# A nanobody against ribosome-binding factor A

The target was ribosome-binding factor A from Gammaproteobacteria: MAREFSRSDRVAAEVQRELATTIQMEFRNPKLGFITVNTVRVSRDLDVAKVYVGVMNADESQIEESLKILNKSAPWLRHALSGRVRMRRVPELRFVFDESIERGARLTTLIENLDLPDKKDDADSD

The starting binder was this nanobody: QVQLQESGGGLVQAGGSLRLSCKASGITVSGVATTWYRQAPGKERELVALILRSGFTTTVDSVKGRFTISRDNVQNTVYLEMNNLKPEDTAVYYCNALDPSTGDEYWGQGTQVTVSS

The site was mostly helical. On the target it took in Met25 and Glu26, the loop residues Phe27, Arg28 and Asn29, and a stretch comprising Ile69, Lys72, Ser73, Trp76, His79, Ala80, Ser82 and Gly83. We number each chain sequentially, without an antibody scheme.

Every structure and every change in binding here was computed, and none was measured. We compared each mutant with the reference, meaning the best design up to that point. Mutations were always in the nanobody.

## CDR2 and the helical face

Where Leu52 was changed to Pro, the nanobody's predicted affinity fell steeply. In the starting design, this CDR2 leucine had rested against the target's Glu26, Trp76 and Ala80. The mutant had no reliable bound pose. Proline restricts the backbone and lacks an amide hydrogen, so it may have distorted the loop.

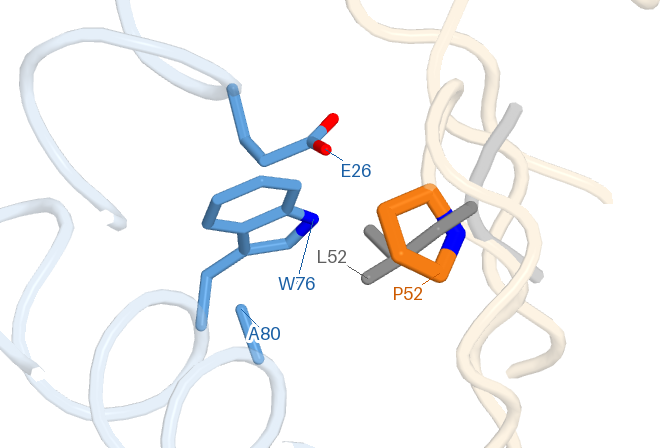
Leu52 to Pro beside target Glu26, Trp76 and Ala80, with the old side chain gray, the new one orange and target residues blue. These views use one predicted model apiece and draw its polar contacts as dashes; the description keeps to bonds found in a majority of the models.

The affinity of the Leu52 to Gly mutant was estimated to be higher than that of the reference. Glycine gave up the leucine's packing and only grazed target Glu26, but its neighbors gained: binder Ser54 made backbone and side-chain hydrogen bonds to Glu26, and binder Phe56 reached target Ala80. Removing the side chain probably let CDR2 settle differently. That seemed to outweigh the loss of binder Arg53's salt bridge to Glu26 and some CDR3 packing. This became the reference.

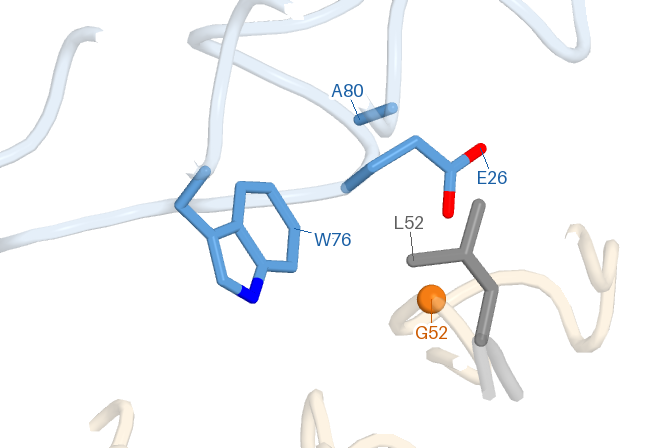
Leu52 to Gly, with target Glu26, Trp76 and Ala80.

With Arg53 changed to Ile, the modeled grip on the target loosened greatly. The arginine had lain against target Glu26 and Arg28, despite sharing the latter's charge. Isoleucine kept only the backbone hydrogen bond to Glu26. The pose shifted, and CDR3 gained contacts while binder Thr35 and Leu47 lost their packing on target Trp76. A short, branched hydrocarbon apparently could not replace arginine's reach along this charged patch.

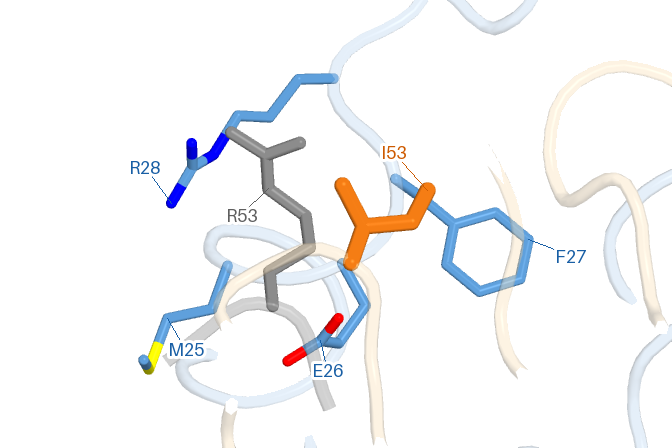
Arg53 to Ile, with target Met25, Glu26, Phe27 and Arg28.

Thr58 to Tyr brought no predicted gain and no loss. Threonine had only skimmed the helix, whereas the larger ring lay against target His79, Ser82 and Gly83. However, binder Val60 lost contact with His79, and binder Leu98 with target Phe27. The changes may have canceled out, and we stayed with Thr58.

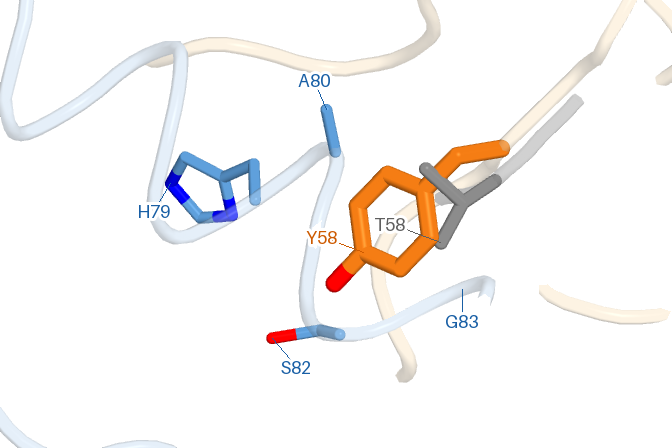
Thr58 to Tyr, with target His79, Ala80, Ser82 and Gly83.

For Leu50 to Thr, Gly52 to Ser and Thr59 to Ser together, modeling suggested a large loss of affinity. No dependable pose emerged. Leu50 had covered target Trp76, His79 and Ala80, while Thr59 had made no lasting contact. Shrinking the leucine or adding a side chain at 52 could each have hurt, but we could not separate them.

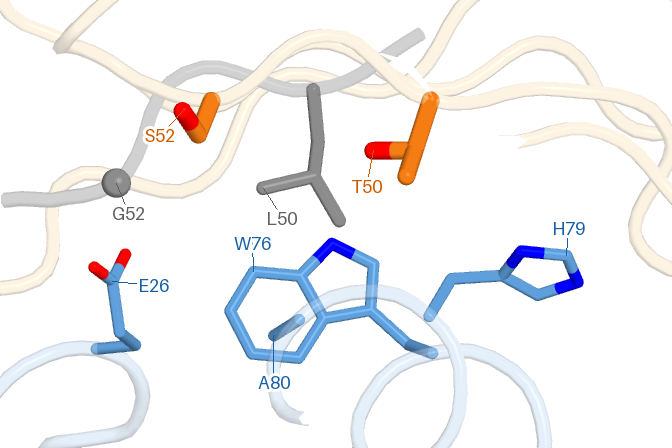
Leu50 to Thr and Gly52 to Ser, with target Glu26, Trp76, His79 and Ala80.

The complex bearing Gly52 to Asn, Ser54 to Arg and Thr58 to Leu was predicted to be far looser than the reference. Again the model could not place the binder with confidence. Ser54 had hydrogen-bonded to target Glu26, and arginine, although complementary in charge, may have been too long for that spot. The other two mutations could also have contributed.

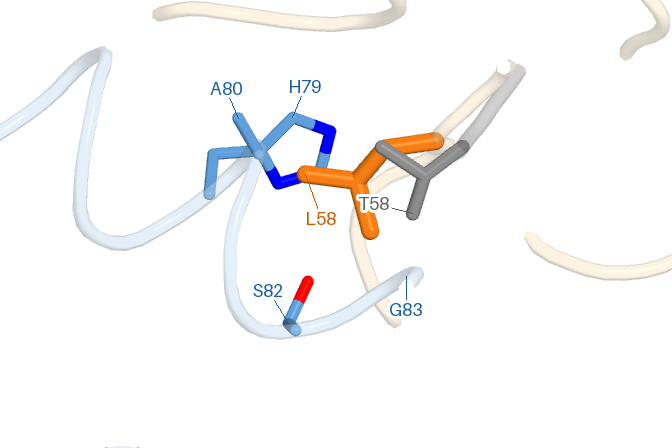
Thr58 to Leu, overlaid on the earlier pose, with target His79, Ala80, Ser82 and Gly83.

## The CDR3 and CDR2 loops

Where Gly103 was changed to Glu, computed affinity dropped sharply. This CDR3 glycine had only brushed the target's Asn29, Pro30 and Lys31, and the mutant had no trustworthy pose. So little contact did not explain the result, though the loop may have needed glycine's flexibility or small size.

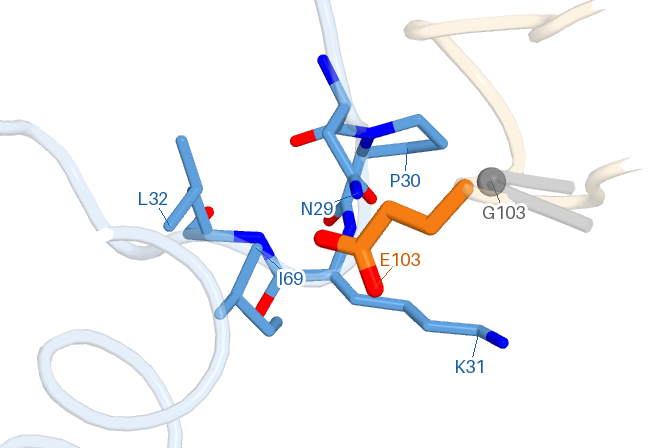
Gly103 to Glu, overlaid on the earlier pose, with target Asn29, Pro30, Lys31, Leu32 and Ile69.

The affinity of the Gly55 to Asp mutant was estimated to be far below that of the reference. Glycine had lightly touched target Glu26, and aspartate made no persistent contact. The contacts again said little. Possible causes were strain in the CDR2 turn or repulsion from the glutamate.

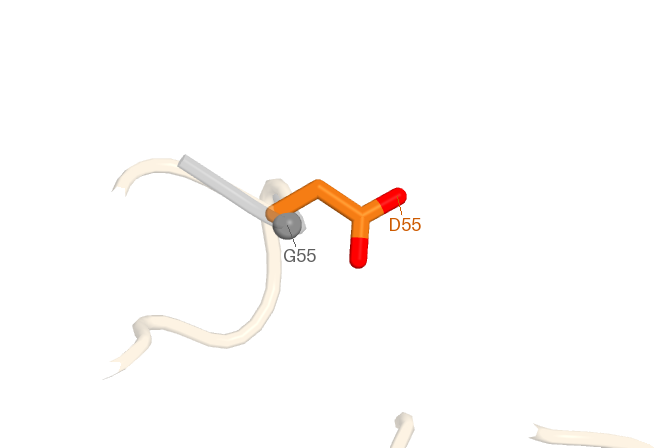
Gly55 to Asp, with no target residue near enough to be drawn.

With Ser54 to Phe, Thr58 to Ser and Pro100 to Gly, the predicted grip weakened drastically. No convincing pose remained. Phenylalanine lacked the hydroxyl that Ser54 had offered target Glu26, whereas Thr58 and Pro100 had made only glancing contacts. That made position 54 a suspect, although glycine could also have slackened CDR3.

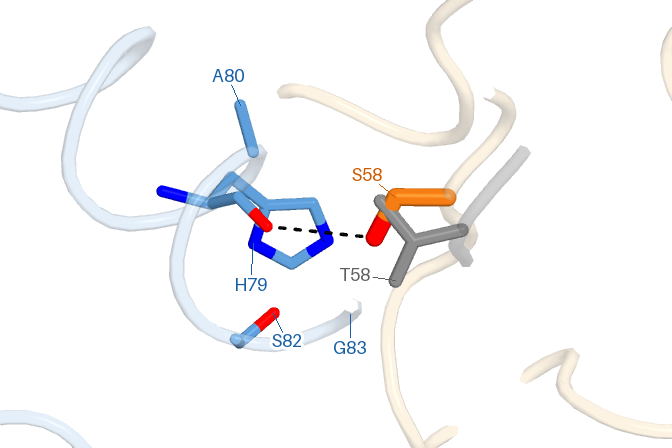
Thr58 to Ser, with target His79, Ala80, Ser82 and Gly83.

The mutant combining Thr58 to Tyr, Leu98 to His and Pro100 to Thr was a keeper, predicted to bind better. The pose shifted. Leu98 had leaned on target Phe27, but histidine hydrogen-bonded to Ser73 and packed against it and Trp76. Where proline had hardly touched the target, Thr100 bonded to the Glu26 backbone and lay against Glu26 and Phe27. Tyr58 covered target Ser82 and Gly83.

Elsewhere, binder Ser101 gained a backbone hydrogen bond to target Asn29, while binder Thr35 lost its bond and packing with Trp76. Tyr58 alone had been neutral, which pointed toward the polar CDR3 pair, but neither was tested singly. All three mutations entered the reference.

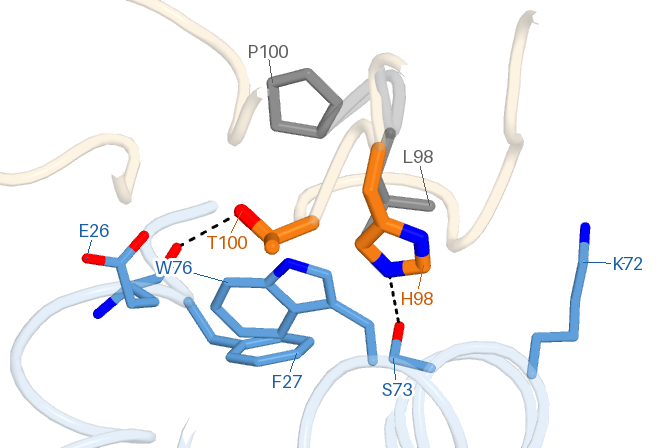
Leu98 to His and Pro100 to Thr, with the old binder overlaid on the new pose beside target Glu26, Phe27, Lys72, Ser73 and Trp76.

Modeling suggested that, upon changing Ser101 to Arg, the nanobody lost affinity. Serine had fitted against target Asn29 and made that backbone bond. Arginine merely grazed the area, and the backbone bond from binder Thr102 to target Lys72 also disappeared. A long cation near target Arg28 may have unseated the loop.

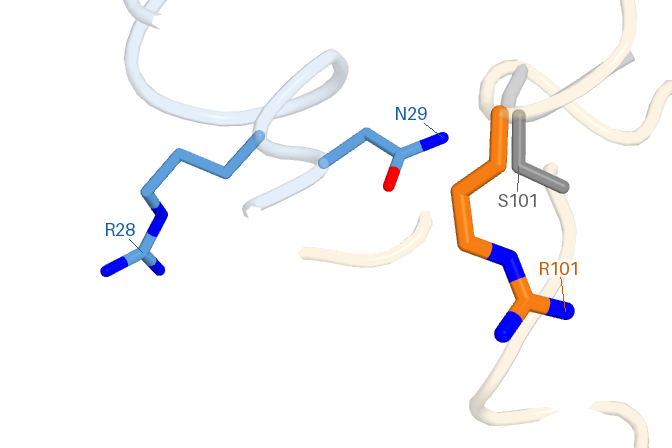
Ser101 to Arg, with target Arg28 and Asn29.

## Trp76 and its surroundings

The complex bearing Ala33 to Gly was likely about as tight as the reference, by the model's estimate. Removing this CDR1 methyl group cost most of its contact with target Trp76. Meanwhile binder Tyr37 gained a hydrogen bond to target His79 and binder Leu50 reached Ala80, perhaps compensating. Ala33 stayed.

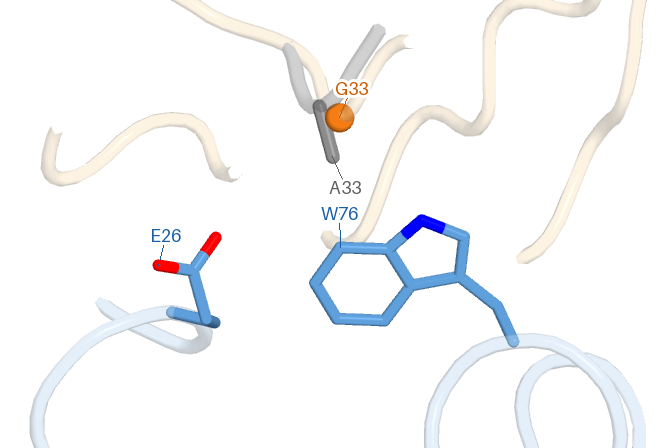
Ala33 to Gly, with target Glu26 and Trp76.

Where Gly52 to Leu, Arg53 to Ile and His98 to Leu were combined, predicted affinity plunged. The model found no credible pose. The mutations removed Arg53's side-chain bonds to the backbone of target Met25 and Glu26, took away His98's bond to target Ser73, and refilled position 52. Both CDR2 substitutions had been unfavorable in earlier single comparisons, so we could not judge the cost of losing histidine.

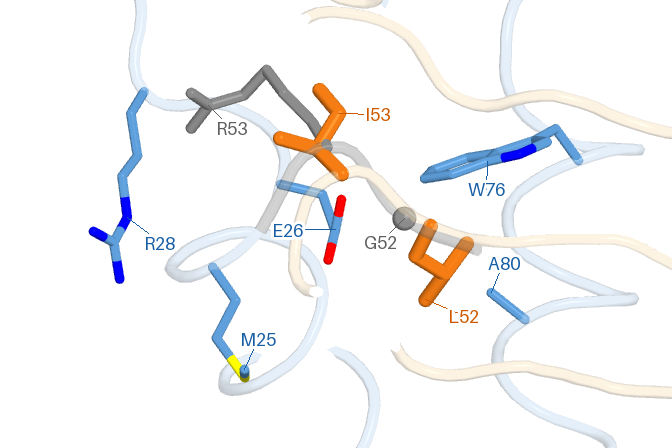
Arg53 to Ile and Gly52 to Leu, with target Met25, Glu26, Arg28, Trp76 and Ala80.

The affinity of the mutant with Tyr58 to Leu, His98 to Phe and Asp104 to Lys was estimated to be much lower than that of the reference. Leu58 touched target Ser82 but no longer Gly83. Phe98 still met target Ser73, but lost the hydrogen bond and the Trp76 packing. Reversing the charge at 104 broke a salt bridge to target Lys72, and binder Thr102 lost its bond to that lysine too. Each loss plausibly contributed.

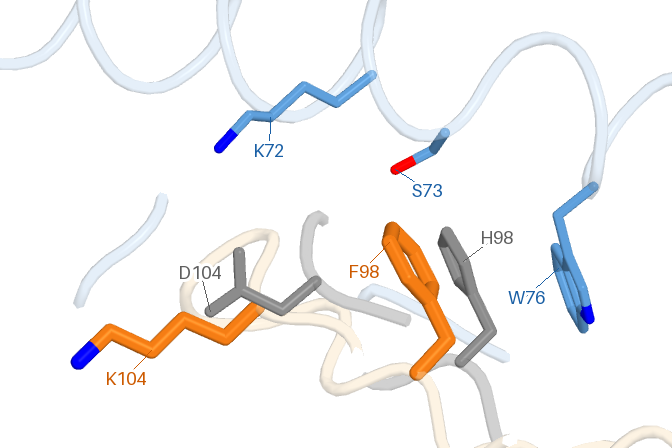
His98 to Phe and Asp104 to Lys, with target Lys72, Ser73 and Trp76.

With Phe56 changed to Ser, the computed grip loosened. The ring had spanned target Met25, Glu26, Trp76 and Ala80, while serine scarcely reached the first two. Binder Leu50 picked up Ala80, but that apparently did not replace the lost hydrophobic surface.

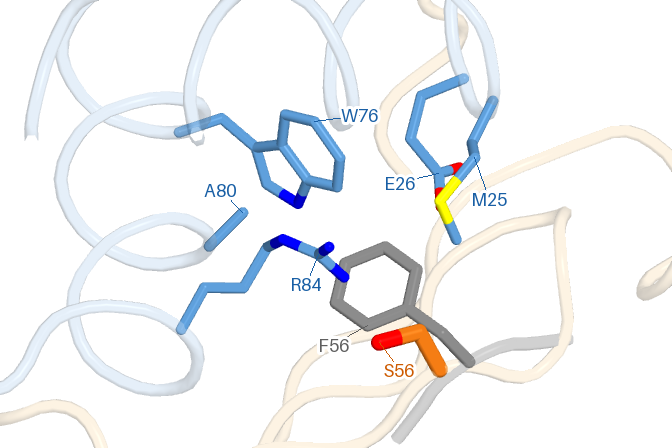
Phe56 to Ser, with target Met25, Glu26, Trp76, Ala80 and Arg84.

Phe56 to Lys was one to drop, predicted to bind far worse. It gave no reliable pose. Lysine had length, and a charge opposite to target Glu26, but burying that charge among Met25, Trp76 and Ala80 was probably costly. Together with the serine result, this suggested a need for nonpolar bulk.

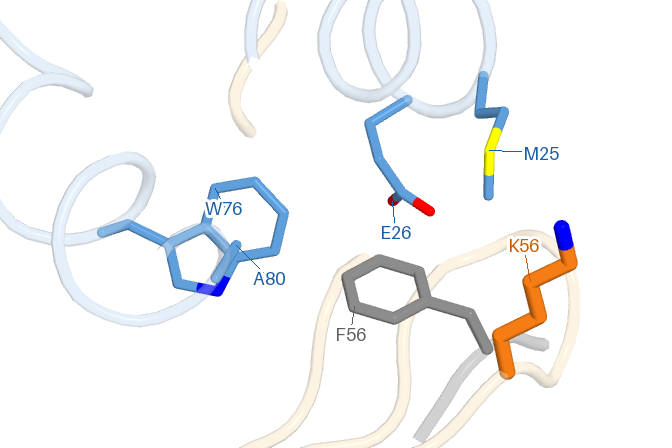
Phe56 to Lys, overlaid on the earlier pose, with target Met25, Glu26, Trp76 and Ala80.

Modeling suggested that, upon changing Thr35 to Asn, the nanobody gained affinity. Since the pose had shifted, threonine had been only in slight contact with target Trp76. Asparagine restored a hydrogen bond to it, probably because the amide reached farther than the hydroxyl. We carried this mutation forward.

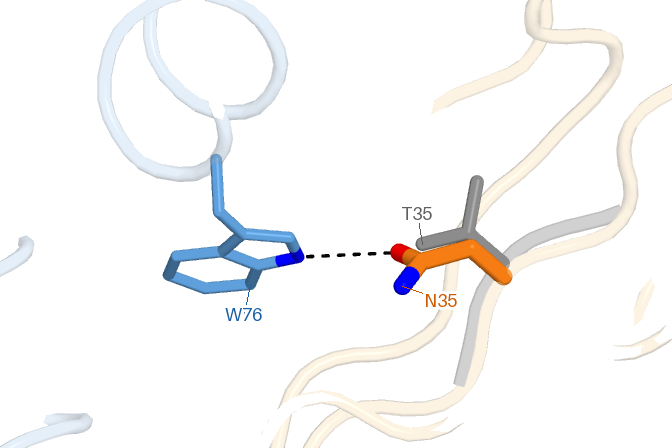
Thr35 to Asn, with target Trp76.

## What the target wanted

The best design carried Thr35 to Asn, Leu52 to Gly, Thr58 to Tyr, Leu98 to His and Pro100 to Thr. It had a confidently modeled interface and was predicted to bind far better than the starting nanobody.

Its sequence was: QVQLQESGGGLVQAGGSLRLSCKASGITVSGVATNWYRQAPGKERELVALIGRSGFTYTVDSVKGRFTISRDNVQNTVYLEMNNLKPEDTAVYYCNAHDTSTGDEYWGQGTQVTVSS

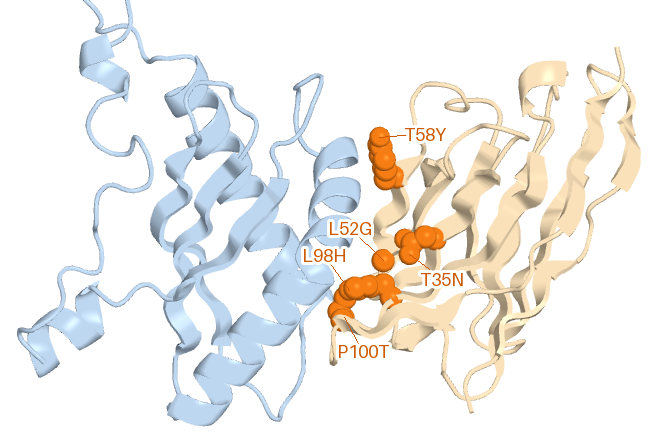
The final complex, with the target pale blue, the nanobody pale orange and the side chains that differ from the start as orange spheres.

The predictions favored surrounding target Trp76 with both packing and polar partners. From the binder, Phe56 supplied nonpolar bulk, Asn35 supplied a hydrogen bond, and His98 packed there while bonding to target Ser73. Around target Glu26, they favored a long polar Arg53 and a small hydroxyl-bearing Ser54, with Gly52 apparently leaving them room, and Thr100 bonding from CDR3. Farther along CDR3, a small Ser101 suited target Asn29 and an acidic Asp104 matched target Lys72. The evidence for binder positions 54, 98, 100 and 104 came from combined mutations and was less certain. Binder Leu47 and Leu50 covered target His79, while Ala33 and position 58 seemed more tolerant.

The predictions argued against proline at binder position 52, isoleucine at 53, small polar or positively charged residues at 56, and arginine at 101. They also favored keeping acidic side chains out of positions 55 and 103, where glycines mattered despite hardly touching the target.